# Side-chain changes in a minibinder against a DUF115 protein

One arginine stood out on the target, a DUF115 domain-containing protein from Bacteroidales. The starting 91-residue minibinder met it with backbone hydrogen bonds from the end of its second helix and the following loop, while its first and third helices lay against neighbouring hydrophobic and charged residues.

Target sequence: MDFWGLMIKKDDMIISCVEGIRSIIINFSPSFFWRKRQMRKITPVGVGKDIYIILNAPSLKTQDLSVLKGKETMFVNRGFMHPMYKDLQPAYHVFVDTKMLKGIWPATWIGDILQMSPNTKILLPLSWSNIKIFKPYEKSIYWLNWNLPFNNLGVSGSCFSFAIQQKFEHIYFTGFDATGIGHEMIKTADSHFYGNDKELENKPTAQFAIDLLMHSRHLHDLNRLALYCKNHKIQITNITNGGLLDMFPRKNILPILDV

Starting binder: MSDDDKDKLQVLIVLIIAVIYGLANADDDDDDDDDGVDSDLKKMAKMILDPKYNFHDPYEFYKFRRLLVRALRFFFGDDDDDDDDVDLLFL

Predicted structure:
Amino acid sequence: MDFWGLMIKKDDMIISCVEGIRSIIINFSPSFFWRKRQMRKITPVGVGKDIYIILNAPSLKTQDLSVLKGKETMFVNRGFMHPMYKDLQPAYHVFVDTKMLKGIWPATWIGDILQMSPNTKILLPLSWSNIKIFKPYEKSIYWLNWNLPFNNLGVSGSCFSFAIQQKFEHIYFTGFDATGIGHEMIKTADSHFYGNDKELENKPTAQFAIDLLMHSRHLHDLNRLALYCKNHKIQITNITNGGLLDMFPRKNILPILDV
Amino acid sequence: MSDDDKDKLQVLIVLIIAVIYGLANADDDDDDDDDGVDSDLKKMAKMILDPKYNFHDPYEFYKFRRLLVRALRFFFGDDDDDDDDVDLLFL
Repeated sequence: MDFWGLMIKKDDMIISCVEGIRSIIINFSPSFFWRKRQMRKITPVGVGKDIYIILNAPSLKTQDLSVLKGKETMFVNRGFMHPMYKDLQPAYHVFVDTKMLKGIWPATWIGDILQMSPNTKILLPLSWSNIKIFKPYEKSIYWLNWNLPFNNLGVSGSCFSFAIQQKFEHIYFTGFDATGIGHEMIKTADSHFYGNDKELENKPTAQFAIDLLMHSRHLHDLNRLALYCKNHKIQITNITNGGLLDMFPRKNILPILDV
Repeated sequence: MSDDDKDKLQVLIVLIIAVIYGLANADDDDDDDDDGVDSDLKKMAKMILDPKYNFHDPYEFYKFRRLLVRALRFFFGDDDDDDDDVDLLFL
């Protein structure tokens, strides 16, 4: 196991320990009892079904999602802004970014989603279950319990963890280019043409080093996810138009829209 | 006991100490830049107890990890080593 693999293994253990302690702390609340009853009602919801996870990368614009009408779809974050959202009536919508807790993303987006798609289950982290801003939507919320042995996947990891835990027969995902760090780097350099060095001088080199490390860890954990699925005979297919994620089986099953 | 089991136990002990210490000092508004272990424990407790803190966000986790590694070295350090991250990473 290389240096990077050892670092990630240690970090996975730390995150698991912290989330375990945090889970114990929230166990003394009324919302915990309701959440525990929700989770105990398990037959896995995915048995006999496929799921289509729709992430928000720029390449998503090239694909015709209308063919997914009647399928179980899962959207994330600002994915509710997609023109097909209301027509698709997604089964699930995921938020795990603390921007929602910080007020940068208004929690009223949940209300907007439920107005467009009333039967959508809103998937939120278990650690948020005691937060009052979500109480108006509590009947539509499913509290996510992480079940992967690795952690650096962001919102996509919550999607995959849910789909695996709920035993969906085949997991499809699209809109996942994994090219975000390149856009940040190129955009910053391109502004140099007219003396936009102020952004480079104000952004310490150490910040770019951390960004590169985090992107590297994300790609590494996506490779671990692909191996995990292969080893556990979990059917997962990348249907993104392009992108960097070549560690998953690919299929071109979504029609391409006009260029 | 395996090295992985020892590492997990040590992490859990420090996390429990941090939570207990933070709860015992909940009214103490001491957010100073003190590098003492008690300051690190208070900061960790605030992060653990605050649902706005996301341990799956790499930037948030890295701040926490740094505090944890320093605390682990304080409580369980056996070696003469100046690099906290390297010690934890080579286990």

That arginine was target R22. Each trial made its changes in the binder, starting from the running best. All structures and binding outcomes here were computed, and would need experiments to confirm them.

## Trial 1: K8→E and Y59→H

With K8→E and Y59→H swapped in, the design ended up a stronger predicted binder and became the running best. On helix 3, histidine kept the tyrosine's packing against target Q207 and I210, but hydrogen-bonded to D211 instead of Q207. On helix 1, E8 stayed against target M13 and let go of C17. The acidic D211 may have been a better hydrogen-bond partner, though neither change was tested alone.

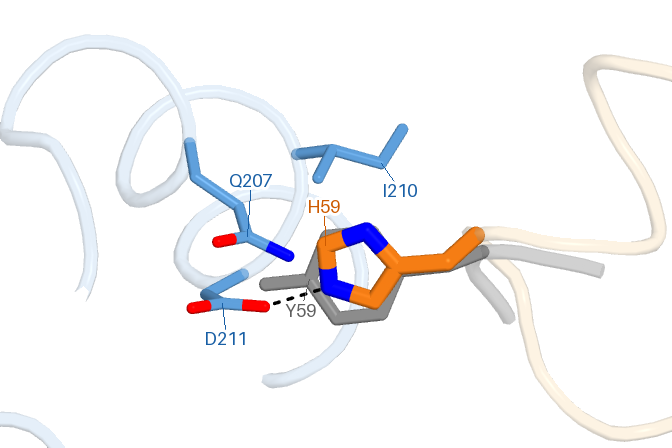
Y59→H beside target Q207, I210 and D211, with the old side chain gray, the new one orange and target residues blue. Each close-up shows one of several predicted models, with close polar atoms joined by dashes; the text counts only contacts that most of the models share.

## Trial 2: L15→V and H56→F

The computed result for L15→V and H56→F was essentially unaltered binding, so the running best stood. In helix 1, leucine had spanned target C17, V18 and I21, whereas the shorter valine reached only I21. In the loop, F56 gave up a hydrogen bond to the backbone of target N151 and added packing against I15 and E19. Gains and losses may have cancelled.

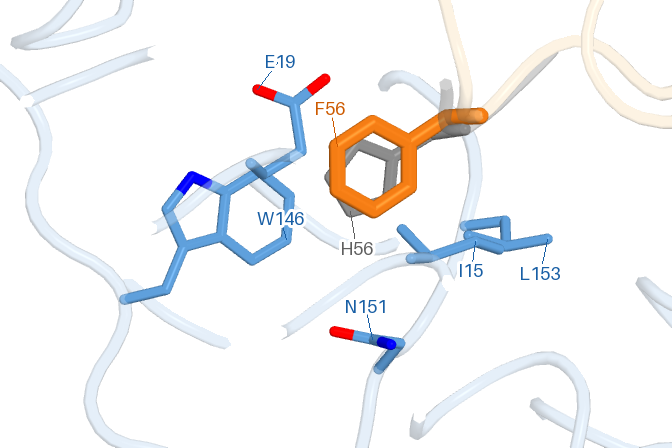
H56→F among target I15, E19, W146, N151 and L153.

## Trial 3: N54→H, F61→V and L89→V

With N54→H, F61→V and L89→V, predicted binding went down sharply, and the changes were dropped. No reliable pose emerged. Previously, loop residue N54 had touched target T98, F61 on helix 3 had covered target D11, I14 and I15, and L89 on helix 4 had lacked a steady partner. Losing the broad aromatic ring was a plausible but unproven cause.

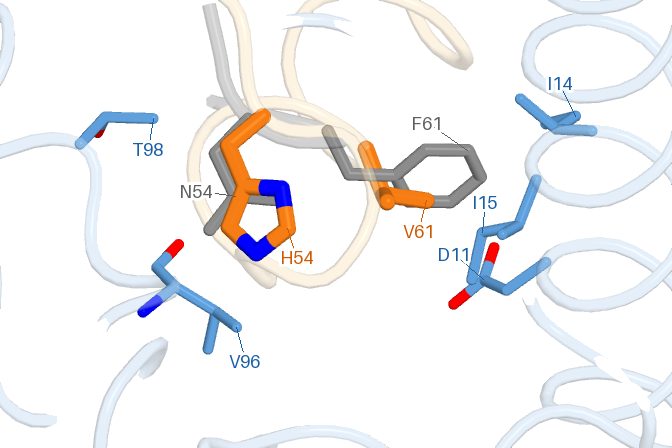
F61→V and N54→H with target D11, I14, I15, V96 and T98.

## Trial 4: V11→A and K52→S

Swapping in V11→A and K52→S gave a weaker predicted binder, which was set aside. Alanine on helix 1 kept target M13 but lost C17. In the loop, lysine had rested against target L101 and K102, while serine only grazed T98 and L101. Both changes removed nonpolar surface, and either could have been responsible.

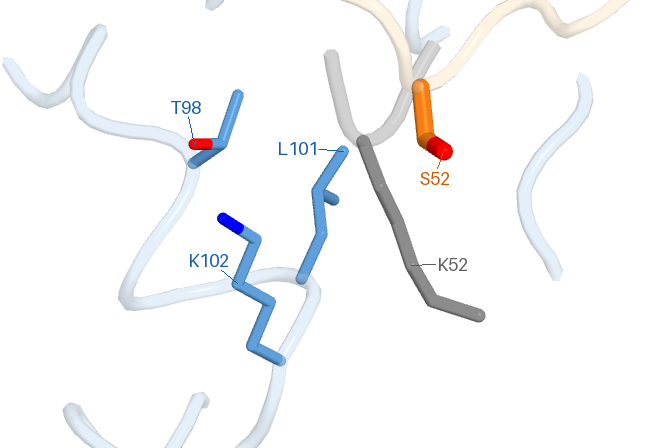
K52→S near target T98, L101 and K102.

## Trial 5: L15→R and I16→F

For L15→R and I16→F, computed binding was weaker, and neither was kept. R15 lost the leucine's hold on target C17, V18 and I21, and F16 found no lasting contact where isoleucine had brushed I21. The binder shifted, and helix 1 lost its salt bridges to target K9 and K10. A charge probably suited this hydrophobic patch poorly, although the bulky phenylalanine may have contributed.

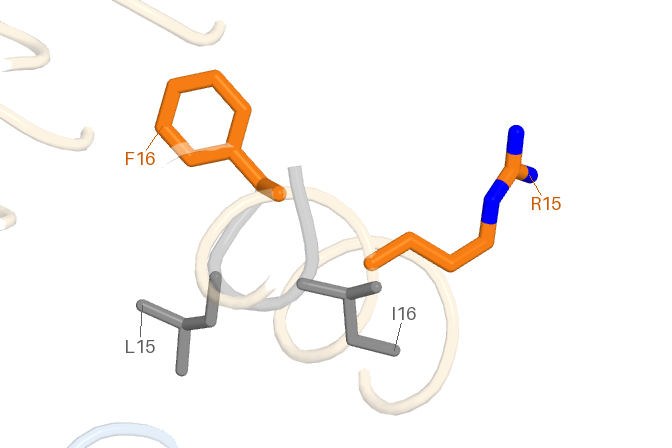
L15→R and I16→F, with the old binder laid onto the new pose.

## Trial 6: K52→W and F61→K

Under K52→W and F61→K, modelled binding fell steeply, leaving the running best in place. The variant could not be placed with confidence, so its contacts were unknown. Lysine would have brought a charge to where F61 met target I14 and I15, and tryptophan might have crowded the loop beside target L101 and K102.

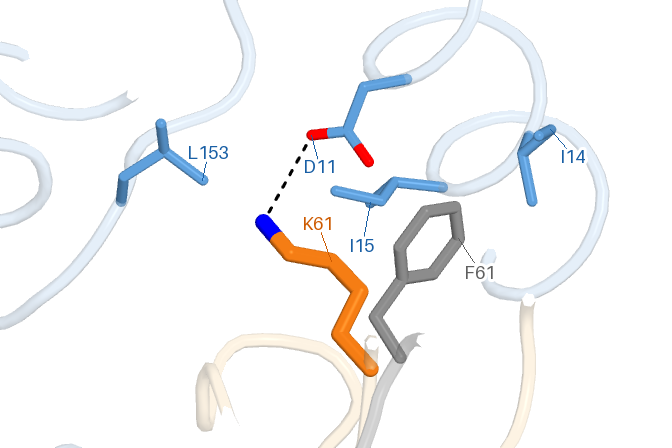
F61→K with target D11, I14, I15 and L153.

## Trial 7: D4→R and P58→R

Once D4→R and P58→R were in, the binder was predicted to be weaker, and both were discarded. R4 on helix 1 forfeited the salt bridge to target K9. On helix 3, R58 kept the proline's contact with target M214, reached L153, R217 and H218, and paired with D221. However, binder D57 came close to the like-charged target D97, and binder Y62 lost its hydrogen bond to target D11. These costs may have outweighed the added contacts.

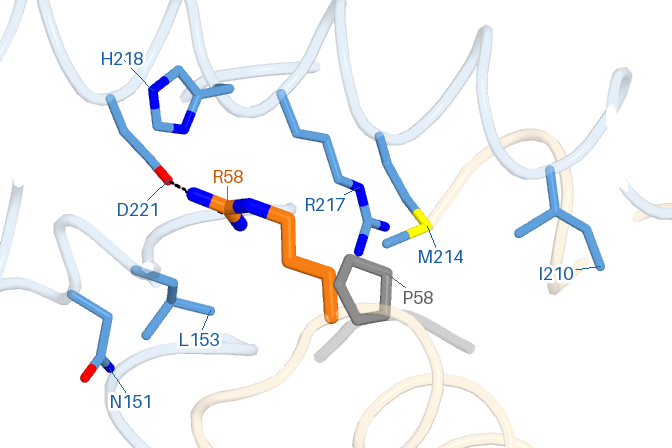
P58→R among target L153, M214, R217, H218 and D221.

## Trial 8: D4→N and D57→Q

Computed binding for D4→N and D57→Q was about the same, and the running best was retained. N4 gave up the salt bridge to target K9. Loop residue Q57 settled against target V96 and D97, where aspartate had made no steady contact, while binder H59 lost target I210 and D211. Either the K9 bridge mattered little, or a neutral side chain beside the acidic D97 compensated.

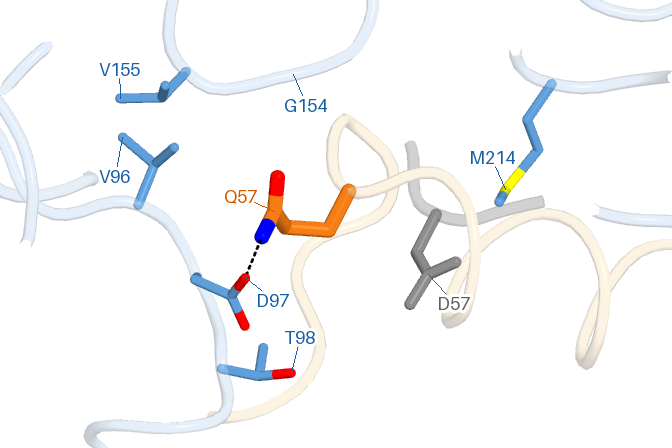
D57→Q near target V96, D97, T98 and G154.

## Trial 9: I48→V, R65→N and L68→M

Predicted binding went down with I48→V, R65→N and L68→M, so none carried forward. V48 on helix 2 preserved the backbone hydrogen bond to target R22 but no longer reached V18. On helix 3, N65 lost the salt bridge to target D11, while M68 met I14 as leucine had. Binder D7 also parted from target K10. Lost charge pairing and thinner packing were both plausible causes.

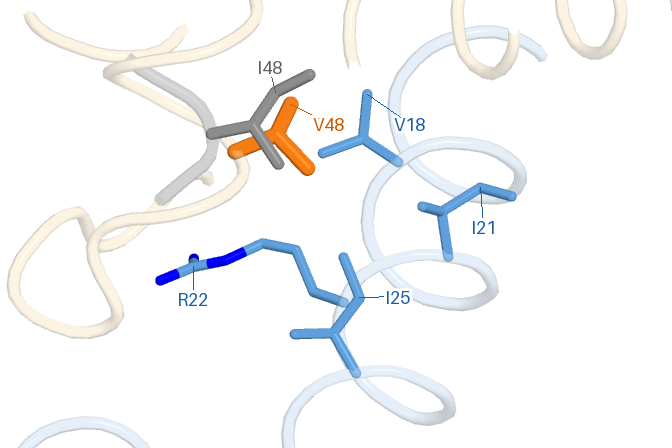
I48→V beside target V18, I21, R22 and I25.

## Trial 10: D7→V, E8→Y and D50→W

Putting in D7→V, E8→Y and D50→W left a weaker binder in the prediction, and the running best held. V7 could not form the aspartate's salt bridge to target K10. Y8 added target C17 to its M13 contact, and loop residue W50 maintained the backbone bond to target R22. The extra packing perhaps failed to repay the loss of the acidic groups.

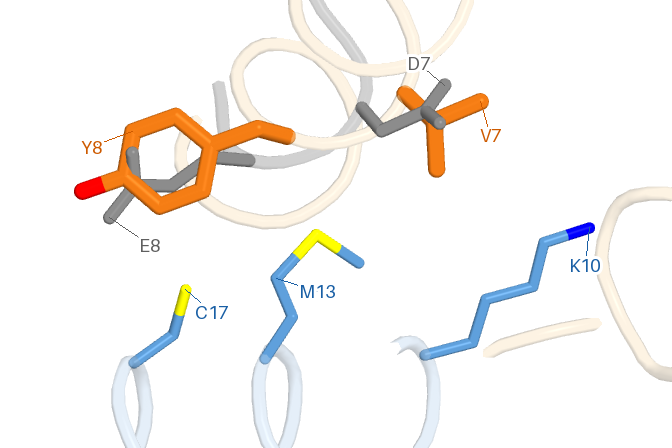
E8→Y and D7→V with target K10, M13 and C17.

## Trial 11: L15→M, K52→A and P58→L

The calculation for L15→M, K52→A and P58→L gave tighter binding, making this the running best. Flexible, nonpolar M15 covered target C17, V18 and I21, as leucine had. A52 retained target L101 but not K102, and L58 reached target L213 as well as M214. Binder H56 also gained a hydrogen bond to target E19. Broader hydrophobic packing at position 58 was an attractive explanation, but the credit belonged to the set.

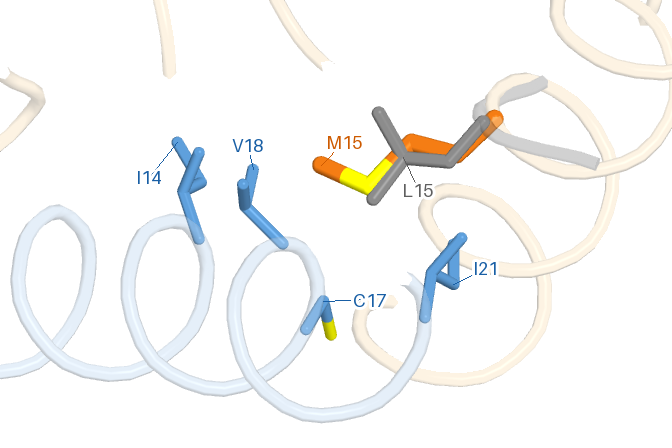
L15→M against target I14, C17, V18 and I21.

## Trial 12: I48→R, H59→F and F61→M

With I48→R, H59→F and F61→M, expected binding dropped a long way, and the changes were rejected. Without a trustworthy pose, reasons could only be inferred. R48 would have put a positive charge near target R22, F59 could not hydrogen-bond to target D211, and M61 removed the ring that had covered target I14 and I15.

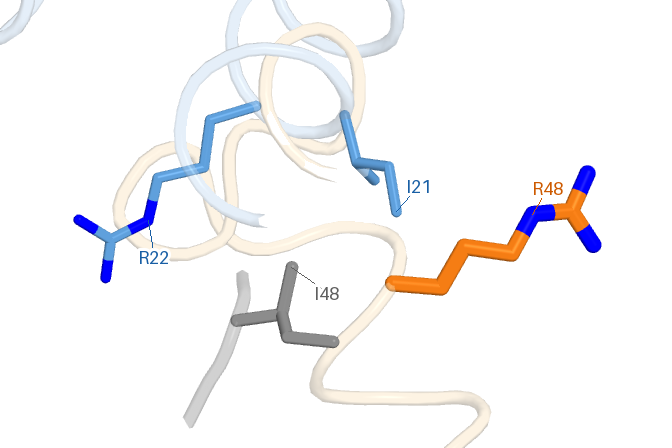
I48→R near target I21 and R22, with the variant laid onto the earlier design's pose.

## Trial 13: D7→W and L68→M

Swapping in D7→W and L68→M produced a far weaker predicted binder, which was not kept. Tryptophan traded the salt bridge to target K10 for packing against K10, M13 and I14. Binder E8 and V11 lost target M13, M68 only skimmed target I14, and the bond from binder H56 to target E19 disappeared. The large ring may have displaced its neighbours.

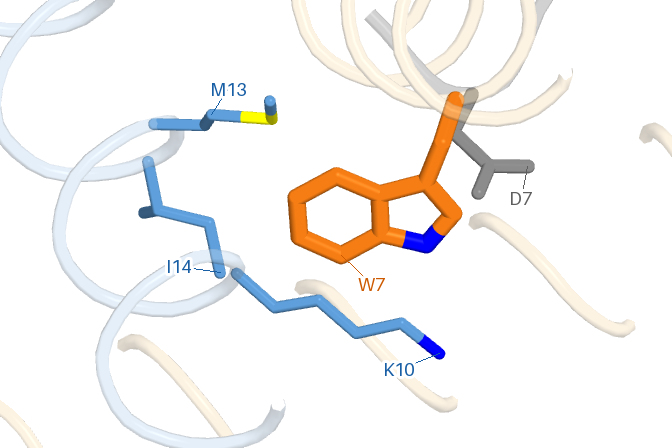
D7→W with target K10, M13 and I14.

## Trial 14: A26→P and E60→D

For A26→P and E60→D, computed binding came out weaker, and the running best stayed. Loop position 26 had no stable target contact in either form. On helix 3, aspartate lost the glutamate's salt bridge to target K102, probably because it was one carbon shorter. Binder H56 again lost its bond to target E19, and an indirect effect of proline remained possible.

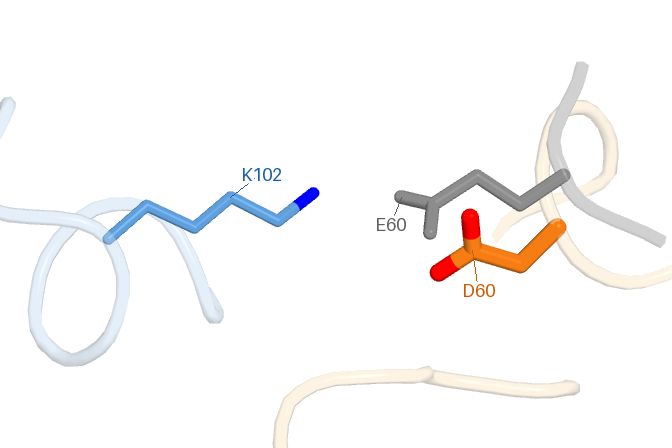
E60→D beside target K102.

## Trial 15: D7→E and L49→Y

Modelled binding went down with D7→E and L49→Y, and neither was adopted. E7 kept the salt bridge to target K10 and added M13, while Y49 on helix 2 lay against target I25 as leucine had. Apart from the lost bond between binder H56 and target E19, the contacts did little to explain the decline.

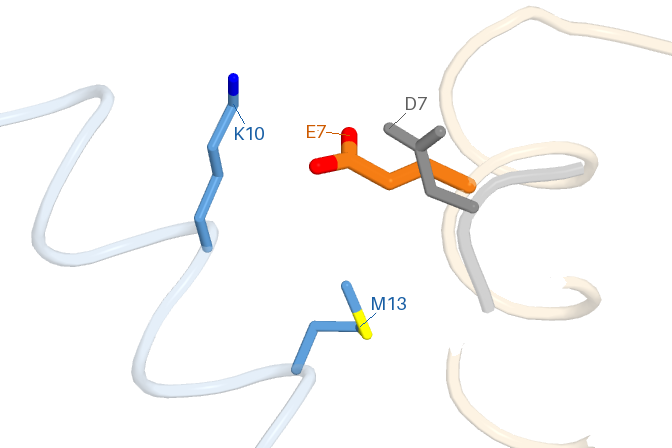
D7→E with target K10 and M13.

## The resulting design and the target's preferences

The best design came from trial 11. It carried K8→E, L15→M, K52→A, P58→L and Y59→H, and was predicted to bind far better than the start, with a confidently modelled interface.

Final binder: MSDDDKDELQVLIVMIIAVIYGLANADDDDDDDDDGVDSDLKKMAKMILDPAYNFHDLHEFYKFRRLLVRALRFFFGDDDDDDDDVDLLFL

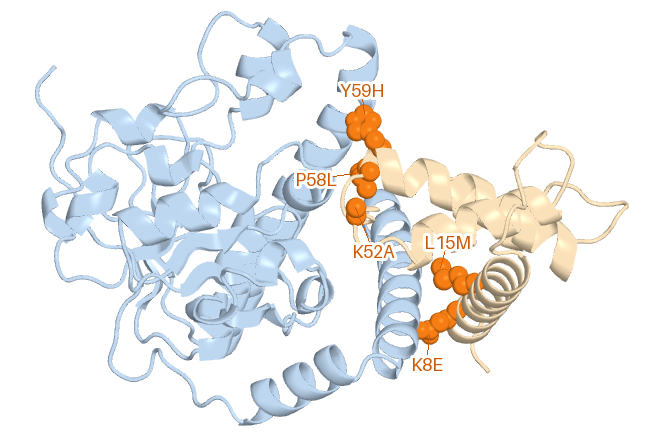
The final complex, with the target pale blue, the binder pale orange and side chains that differ from the start as orange spheres.

The predictions favored nonpolar side chains at binder positions 11, 15 and 58, facing target M13, C17, V18, I21, L213 and M214, and phenylalanine at 61 over target I14 and I15. Around this core, they favored binder D7, E60 and R65 paired with target K10, K102 and D11, and histidines at 56 and 59 bonded to target E19 and D211. The binder backbone at 47, 48, 50 and 53 held target R22.

Because changes always came in groups, these preferences remained inferences. The predictions argued most strongly against replacing binder F61 or putting tryptophan at 7, and also against other substitutes for D7, arginine at 15, 48 or 58, and shorter side chains at 60 and 65.